# An antibody Fv against a bacterial DUF3088 protein

The target is a bacterial protein containing a DUF3088 domain. Its binding site consists mostly of loops, with small contributions from strands and a helix, and mixes charged side chains with exposed backbone and hydrophobic patches.

Target sequence: MTKDKLFLLKPDFMDGTEGPFYCPESAPIEGLLSYYPKLREELEVSYLDFPRPRQAISAEIGAENQGMPVLVLKTGGNLPEGVLAGEALGKKFISGDKEICRYLSEVYGIGRAHP

The binder is an antibody Fv, with this starting sequence: VH: QVQLVESGGGLVQPGGSLRLSCAASGLTVENYYMNWVRQAPGKGLEWVSVISFSGSTNYADSVKGRFTISRHNSKNTLYLEMNSLRPEDTAVYYCARGSENRGRYLAVWGQGTTVTVSS VL: DIQLTQSPSSLSASVGDRVTITCQASQDSVGYYNWYQQKPGKAPKLLIYDVRTLHTGVPSRFSASGSGTDFTFTISSLQPEDIATYYCQHYPLSPGSELTFGGGTKVEIK

Co-folded model of the target and the binder:
């Protein structure tokens, strides 16, 4: 695996009979991809449908780790201090908008979230 | 609107059984980690059990072997079957939906149903 | 298993006061820490998740921080509607694992 893999939910999904929704944790990361288009070249970005099972993410980090958004780290990646990461199937992954955005700022050298 | 509604609480004698239900609307229970959390009168919150979207379950030690969490996907309903009830199981029982991302926080809560275990 | 100790167990403060609640874990367990508000007779409500992130719609007077075993929840300017019991909660990194709540801190207005 040569790139970190970013998984986001496709917008306009239904949850039962309610919707359409967008994922509030995926949207800020999509904003960064729009602000810094070079990230799409440096990351492998995948958009998944809301309903489970979500096979693409399950193949990377197992069936119990299908929550979105997720950044699956390339082999040998080091974590910045204080970043919480899970591990499954020999891969480390970062969950949630705040932790993923922080990782992108520190590792990919984009702007930092204004406090 | 997203809503969780618990039912099935009541008065039961020690050693008895009850089944609690949690009917969901505005969300699909099979897509989330679904939890039971209880609160004894005048006490704090105590996690009871979880069922994942894959059907895997886990329980607090205080209820292992006596309680069973389950769901019925087409009815969009979560259950807690409680057997061998004890006075210390007396509590308000809440169902709660875990967050989209691995259920690490409880984003949606029901209003609770009261279970009283006494002679 | 991790245990969470909240301090104080109760407090009284005036409207406008800064209120601080602590949550201490029995060991440094990697995971997530969340905060809930429960008003009398009502179900709990999520305020803060992942140590410091405000849930949607939560007023900015609420904040939290911490690392290791020591976590802090703050109300910068107490309002009458903040009368409630506040709970910290730990979630381990392993999905479907046991959730642990602190004992709660009851906040009242003088």
């Amino acid at each position: 695996m040569t790139k970190d893999k970013l998984f986001l939910l496709k917008p306009d999904f239904m949850d039962g009979t309610e919707g359409p929704f967008y994922c509030p944790e995926s949207a800020p990361i999509e904003g960064l991809l729009s602000y810094y288009p070079k990230l799409r070249e440096e990351l492998e970005v995948s958009y998944l449908d809301f309903p489970r099972p979500r096979q693409a993410i399950s193949a990377e980090i197992g069936a119990e780790n299908q929550g979105m958004p997720v950044l699956v780290l390339k082999t040998g990646g080091n974590l910045p201090e204080g970043v919480l990461a899970g591990e499954a199937l020999g891969k480390k992954f970062i969950s949630g908008d705040k932790e993923i955005c922080r990782y992108l700022s520190e590792v990919y050298g984009i702007g930092r979230a204004h406090p | 609107q997203v809503q969780l509604v618990e039912s099935g609480g009541g008065l039961v004698q020690p050693g008895g059984s009850l089944r609690l239900s949690c009917a969901a609307s505005g969300l699909t229970v099979e897509n989330y980690y679904m939890n039971w959390v209880r609160q004894a009168p005048g006490k704090g919150l105590e996690w009871v059990s979880v069922i994942s979207f894959s059907g895997s379950t886990n329980y607090a030690d205080s209820v292992k072997g006596r309680f069973t969490i389950s769901r019925h996907n087409s009815k969009n309903t979560l259950y807690l079957e409680m057997n061998s009830l004890r006075p210390e199981d007396t509590a308000v029982y809440y169902c709660a939906r875990g967050s989209e991302n691995r259920g690490r926080y409880l984003a949606v809560w029901g209003q609770g149903t009261t279970v009283t275990v006494s002679s | 298993d991790i245990q969470l100790t909240q301090s104080p167990s109760s407090l009284s403060a005036s409207v406008g006061d800064r209120v601080t609640i602590t949550c201490q874990a029995s060991q440094d367990s990697v995971g997530y820490y969340n905060w809930y508000q429960q008003k009398p007779g009502k179900a709990p409500k999520l305020l803060i998740y992942d140590v410091r992130t405000l849930h949607t719609g939560v007023p900015s007077r609420f904040s939290a921080s911490g690392s290791g075993t020591d976590f802090t929840f703050t109300i910068s300017s107490l309002q009458p509607e903040d009368i409630a019991t506040y709970y910290c909660q730990h979630y381990p990194l392993s999905p479907g694992s046991e959730l642990t709540f602190g004992g709660g801190t009851k906040v009242e207005i003088k």

Residues are numbered sequentially along each chain, not by an antibody convention. Every structure and outcome here comes from computation, and none from experiment. Each design is built on the running best and compared with it. Binder residues carry the label heavy-chain or light-chain.

## The first and second CDRs

The first design makes heavy-chain F53Q in CDR-H2, where the phenylalanine lies against the target's Arg52, Ala63, Glu64 and Gln66. It ranks worse. The model cannot place this Fv reliably, which suggests that a flexible amide is a poor substitute for a broad ring in this spot.

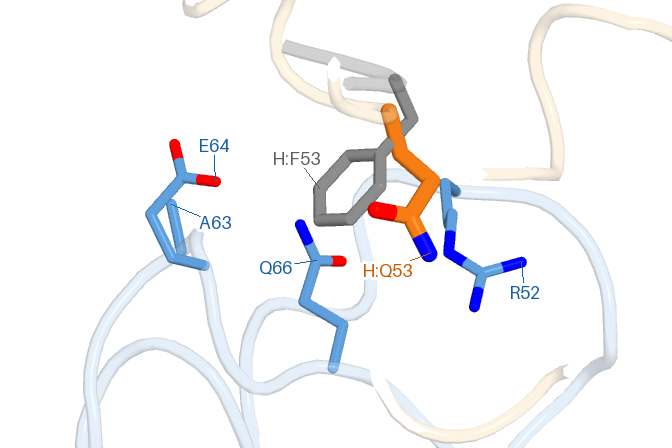
Heavy-chain F53Q beside target Arg52, Ala63, Glu64 and Gln66, with the old side chain gray, the new one orange and target residues blue. Dashes in these pictures mark polar contacts in a single prediction; the text goes by what most predictions agree on, which may be fewer bonds.

Heavy-chain T28K replaces a CDR-H1 threonine that hydrogen bonds to the target's Asp15 and the backbone of Gly16. The substitution is predicted to be harmless but brings no gain. Lysine rests against the same residues without the hydrogen bonds, so those bonds appear dispensable. The starting design remains the running best.

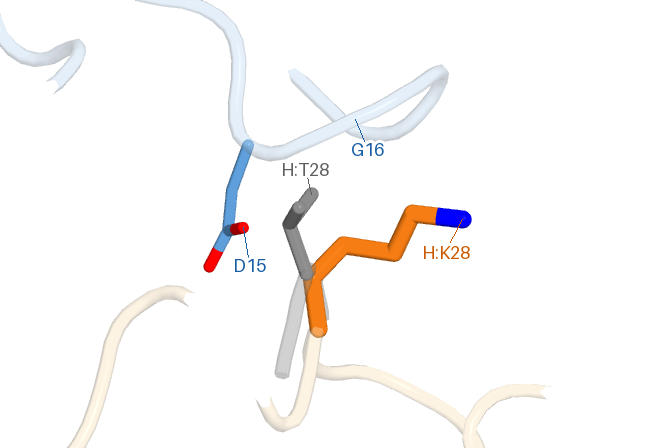
Heavy-chain T28K with target Asp15 and Gly16.

Light-chain Y32F removes the hydroxyl from a CDR-L1 ring that contacts the target's Leu84. The ranking hardly moves, and the change is not kept. Phenylalanine preserves the contact, as expected if the leucine needs only a nonpolar partner.

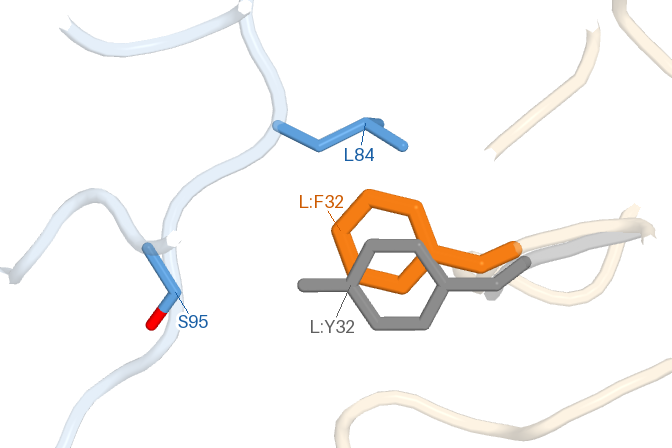
Light-chain Y32F with target Leu84 and Ser95.

Heavy-chain Y33F also removes a hydroxyl, from a tyrosine that hydrogen bonds to the side chain and backbone of the target's Glu64. This design ranks better and becomes the running best. The phenylalanine only grazes Glu64, so the contacts do not explain the gain. Heavy-chain Ser52, Ser54 and Ser56 also bond to that glutamate, perhaps making another donor unnecessary.

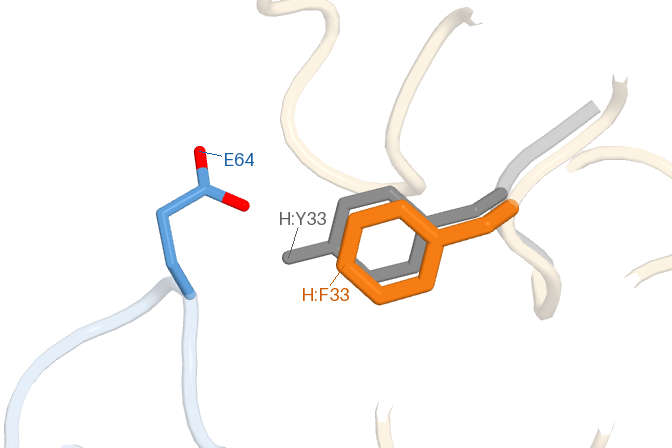
Heavy-chain Y33F with target Glu64.

## CDR-H1 and the target's Asp15 loop

The next design combines heavy-chain T28E with light-chain D50F and P95S. The threonine bonds to the target's Asp15 and Gly16, the aspartate makes a backbone hydrogen bond with its Lys98, and the proline brushes its Glu64 and Asn65. The combination is predicted to bind far worse. No dependable complex emerges, and this result alone cannot assign the loss to any one substitution.

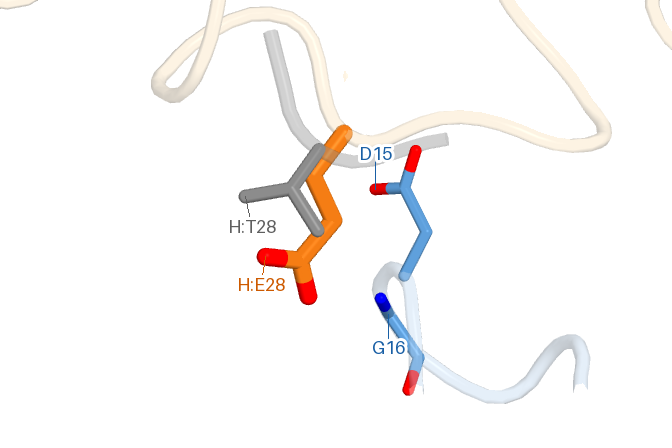
Heavy-chain T28E with target Asp15 and Gly16.

Heavy-chain G26R and Y32I come next, together with light-chain V30A. The glycine lightly touches the target's Asp15 and Glu18, and the valine its Leu84, while the tyrosine hydrogen bonds to Asp15 and lies against Asp15 and Phe50. Together the changes are expected to hurt. The arginine gains a salt bridge to Glu18 and a backbone hydrogen bond with Thr17, but the isoleucine and alanine make no lasting contact. Heavy-chain Asn31 also loses touch with Phe50. The new bonds at the edge may be too little to repay the loss of the tyrosine.

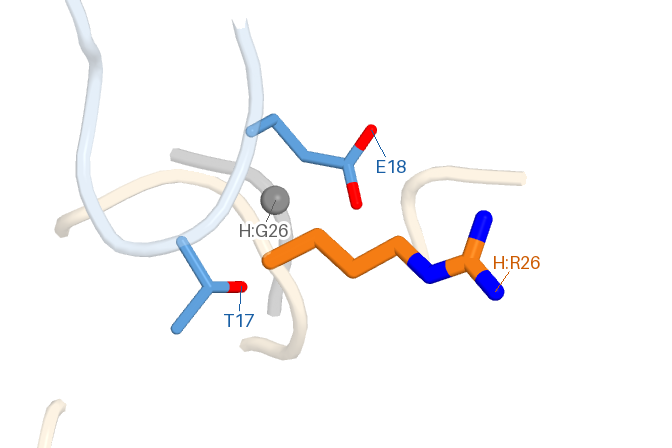
Heavy-chain G26R with target Thr17 and Glu18.

Another design pairs heavy-chain L27F and N31L. The leucine just reaches the target's Asp15, whereas the asparagine nestles against Phe50 and Arg52 and hydrogen bonds with Arg52, including its backbone. The pair ranks far worse, and its placement is uncertain. Leucine cannot supply an amide's hydrogen bonds, making N31L a plausible cause, although the added ring could also disturb the loop.

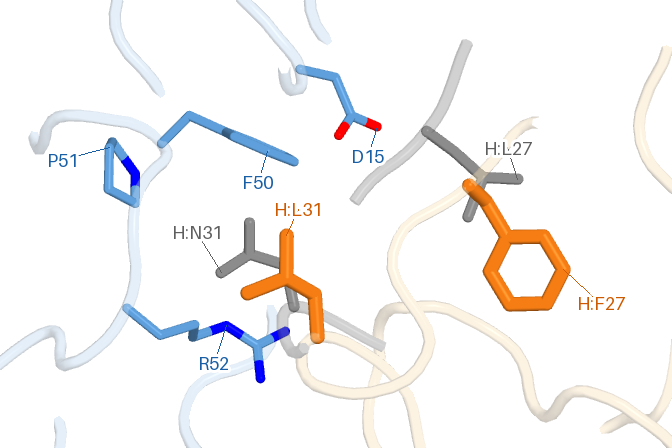
Heavy-chain N31L and L27F with target Asp15, Phe50, Pro51 and Arg52.

Heavy-chain Y32G removes the ring that meets the target's Asp15 and Phe50, and is paired with light-chain Y32F beside Leu84. Predicted binding falls sharply, with no trustworthy model of the complex. Because the light-chain substitution is neutral in the starting design, suspicion falls on the heavy-chain tyrosine, whose bulk and hydroxyl are both lost.

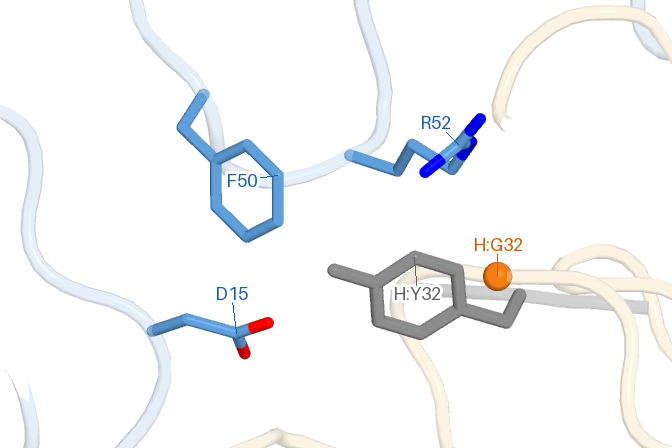
Heavy-chain Y32G with target Asp15, Phe50 and Arg52.

Heavy-chain T28E now appears alone, again replacing the threonine bonded to the target's Asp15 and Gly16. It ranks about level with the running best, which still carries only heavy-chain Y33F. Glutamate keeps the backbone hydrogen bond to Asp15 and leans on Gly16. The position thus accepts either charge, and T28E by itself does not account for the earlier loss with light-chain D50F and P95S.

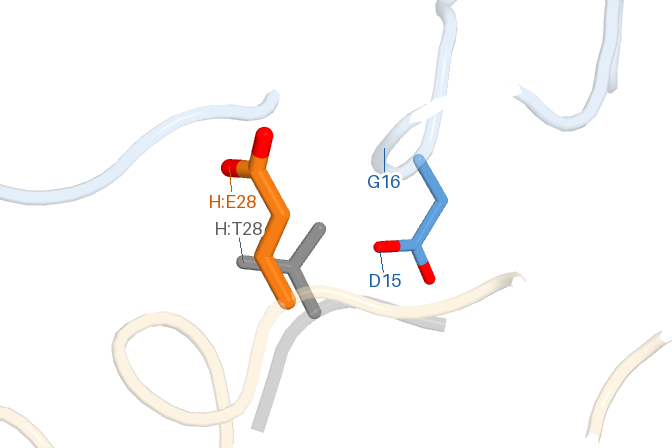
Heavy-chain T28E with target Asp15 and Gly16.

## CDR-H3 and the neighboring loops

Heavy-chain L27I, Y32V and N101R are made together. The leucine skims the target's Asp15, the tyrosine engages Asp15 and Phe50, and the CDR-H3 asparagine sits against Met68 while bonding to the backbone of Pro69. The design ranks far worse and has no convincing bound arrangement. Losing the tyrosine again is one likely reason, and arginine may also be too long for the asparagine's place.

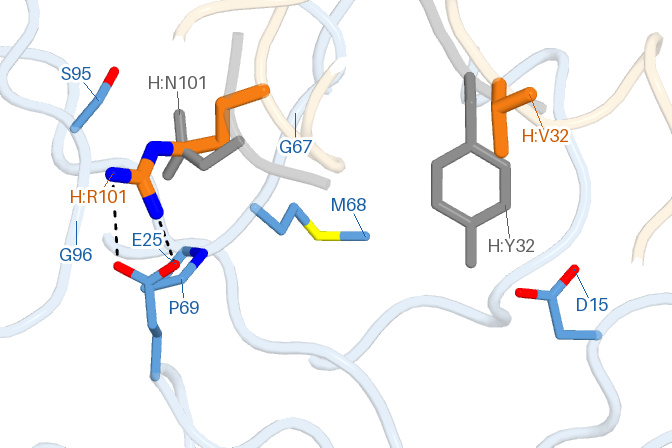
Heavy-chain N101R and Y32V with target residues including Asp15, Glu25, Met68 and Pro69.

Heavy-chain T28Y, E100Y and R104K follow. The threonine bonds to the target's Asp15 loop, the glutamate forms salt bridges with Arg52 and Arg54 and bonds to the backbone of Met68, and the arginine pairs with Glu25. The set is predicted to be very harmful, leaving the binding geometry unresolved. Removing the negative charge that faces the target's arginines is the most evident chemical cost, though it is not tested separately.

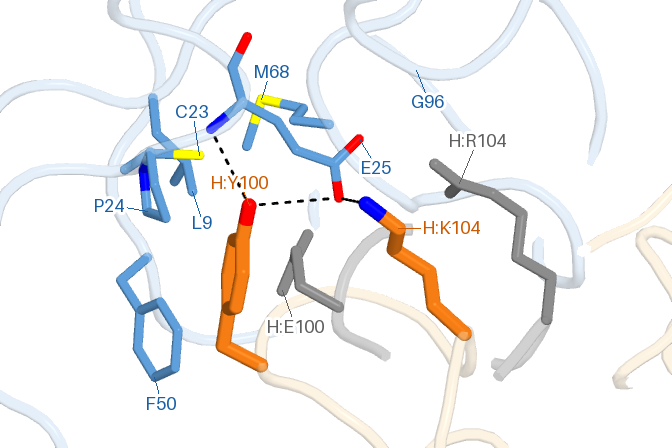
Heavy-chain E100Y and R104K with target residues including Leu9, Glu25, Phe50 and Met68.

The next design brings together heavy-chain T28E, F53Y and G103D. The threonine bonds to the target's Asp15 and Gly16, the phenylalanine rests on Arg52, Glu64 and Gln66, and the glycine has no regular partner. It ranks better, and all three substitutions enter the running best. The tyrosine stays against Arg52 and Gln66 and adds a hydrogen bond to Arg52. The glutamate touches Gly16, while the aspartate makes no persistent contact. A ring with a polar tip may suit this patch, but F53Y cannot be credited alone, since the aspartate could influence the shape of CDR-H3.

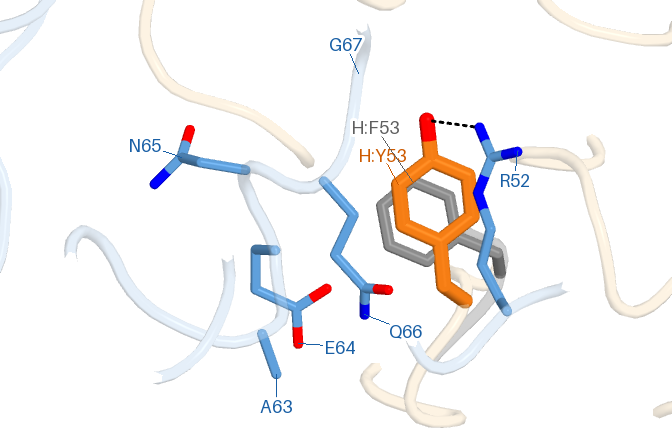
Heavy-chain F53Y with target Arg52 and the loop from Ala63 to Gly67.

Heavy-chain G26Y, S54Y and N101K each enlarge a side chain. In the running best, the glycine grazes the target's Asp15 and Glu18, the serine hydrogen bonds to Glu64, and the asparagine contacts and bonds to Glu25. This design is predicted to bind much worse, and the model finds no reliable fit. Crowding at the serine or asparagine site is a possible cause, but the effects cannot be separated.

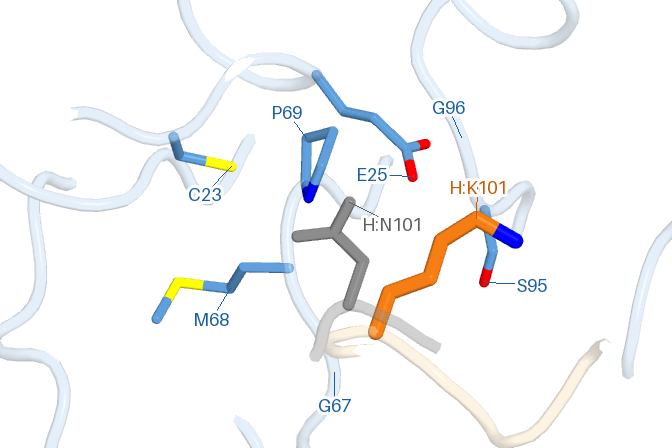
Heavy-chain N101K with target residues including Glu25, Met68, Pro69 and Ser95.

## Glu64 and the light-chain edge

Heavy-chain F33W is paired with light-chain P95S. The phenylalanine only brushes the target's Glu64, while the proline lies against Glu64 and Asn65. The pair is expected to help and becomes the running best. Tryptophan makes fuller contact with Glu64, and the serine no longer holds the target. Heavy-chain Glu100 regains its salt bridge to Arg52 and its bond to the Met68 backbone, although heavy-chain Tyr53 loses its hydrogen bond to Arg52. The larger ring may fill space that the proline vacates, so the benefit could depend on both changes.

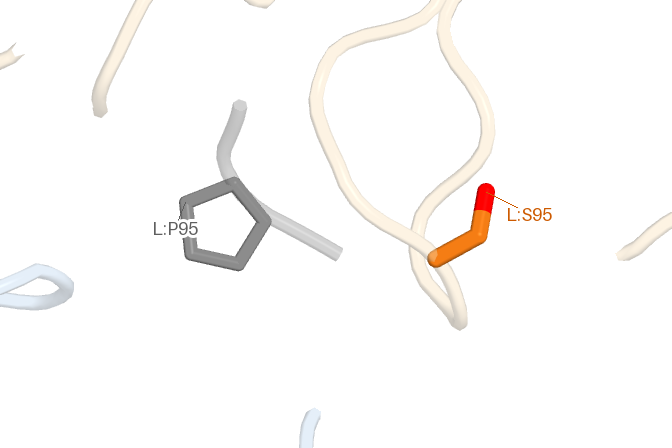
Light-chain P95S, with the previous binder laid onto the new pose and no target residue close enough to draw.

Heavy-chain Y105N is combined with light-chain D50F. The tyrosine makes glancing contact with the target's Glu25, and the aspartate now has no consistent target partner. The design ranks worse and is set aside. The phenylalanine reaches the target's Glu99, but the asparagine makes no stable contact. Heavy-chain Glu100 shifts its packing from Met68 to Leu9, and heavy-chain Arg102 trades its bond to Asn65 for one to the Ser95 backbone. These shifts suggest that the replaced residues help position CDR-H3.

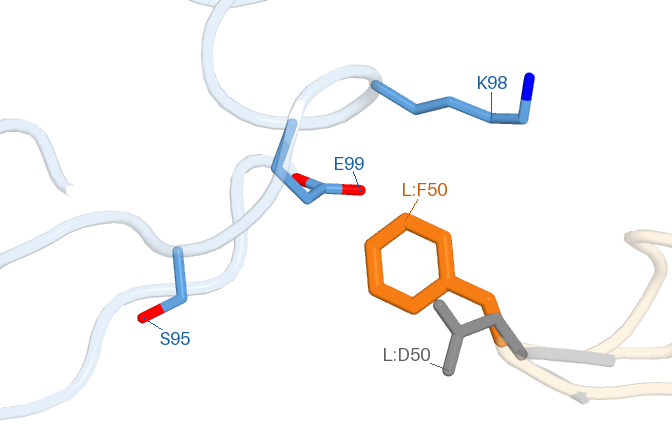
Light-chain D50F with target Ser95, Lys98 and Glu99.

## What the predictions favor

The best design overall carries heavy-chain T28E, Y33W, F53Y and G103D with light-chain P95S. It ranks far better than the starting design, and its interface is predicted with confidence.

Final sequence: VH: QVQLVESGGGLVQPGGSLRLSCAASGLEVENYWMNWVRQAPGKGLEWVSVISYSGSTNYADSVKGRFTISRHNSKNTLYLEMNSLRPEDTAVYYCARGSENRDRYLAVWGQGTTVTVSS VL: DIQLTQSPSSLSASVGDRVTITCQASQDSVGYYNWYQQKPGKAPKLLIYDVRTLHTGVPSRFSASGSGTDFTFTISSLQPEDIATYYCQHYPLSSGSELTFGGGTKVEIK

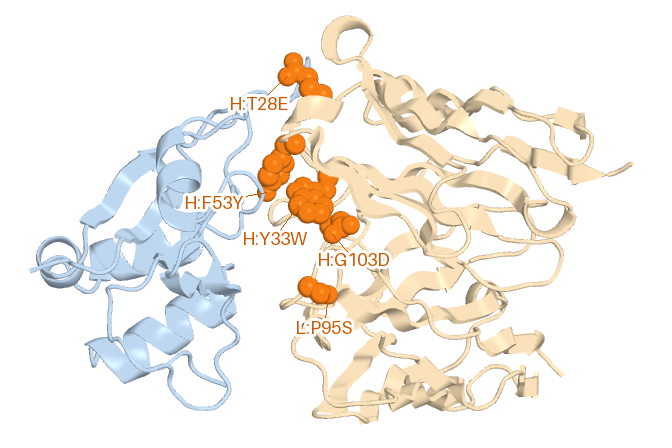
The final complex, with the target pale blue, the binder pale orange and side chains that differ from the start as orange spheres.

The predictions favor an interface carried mainly by the heavy chain. Around the target's Arg52, they favor an amide at heavy-chain position 31, an acid at 100 that also reaches Arg54, and an aromatic ring at 53. In the final model, that tyrosine also bonds to the backbone of the target's Gln66 and Gly67. Heavy-chain Tyr32 spans the target's Asp15 and Phe50, offering both a hydroxyl and a ring.

The target's Glu64 is best served by small hydroxyl donors at heavy-chain positions 52, 54 and 56 and a ring at 33, where the tyrosine hydroxyl is unnecessary. Its Leu84 accepts either tyrosine or phenylalanine at light-chain position 32. Heavy-chain position 28 tolerates threonine, lysine or glutamate.

The predictions argue against glutamine at heavy-chain position 53. Designs also rank worse whenever they shrink heavy-chain Tyr32, replace heavy-chain Asn31 or Glu100, put a long basic side chain at heavy-chain 101, or place phenylalanine at light-chain 50. These warnings come from combined substitutions and are less certain individually, but they favor preserving the central polar contacts and aromatic rings over adding contacts at the rim.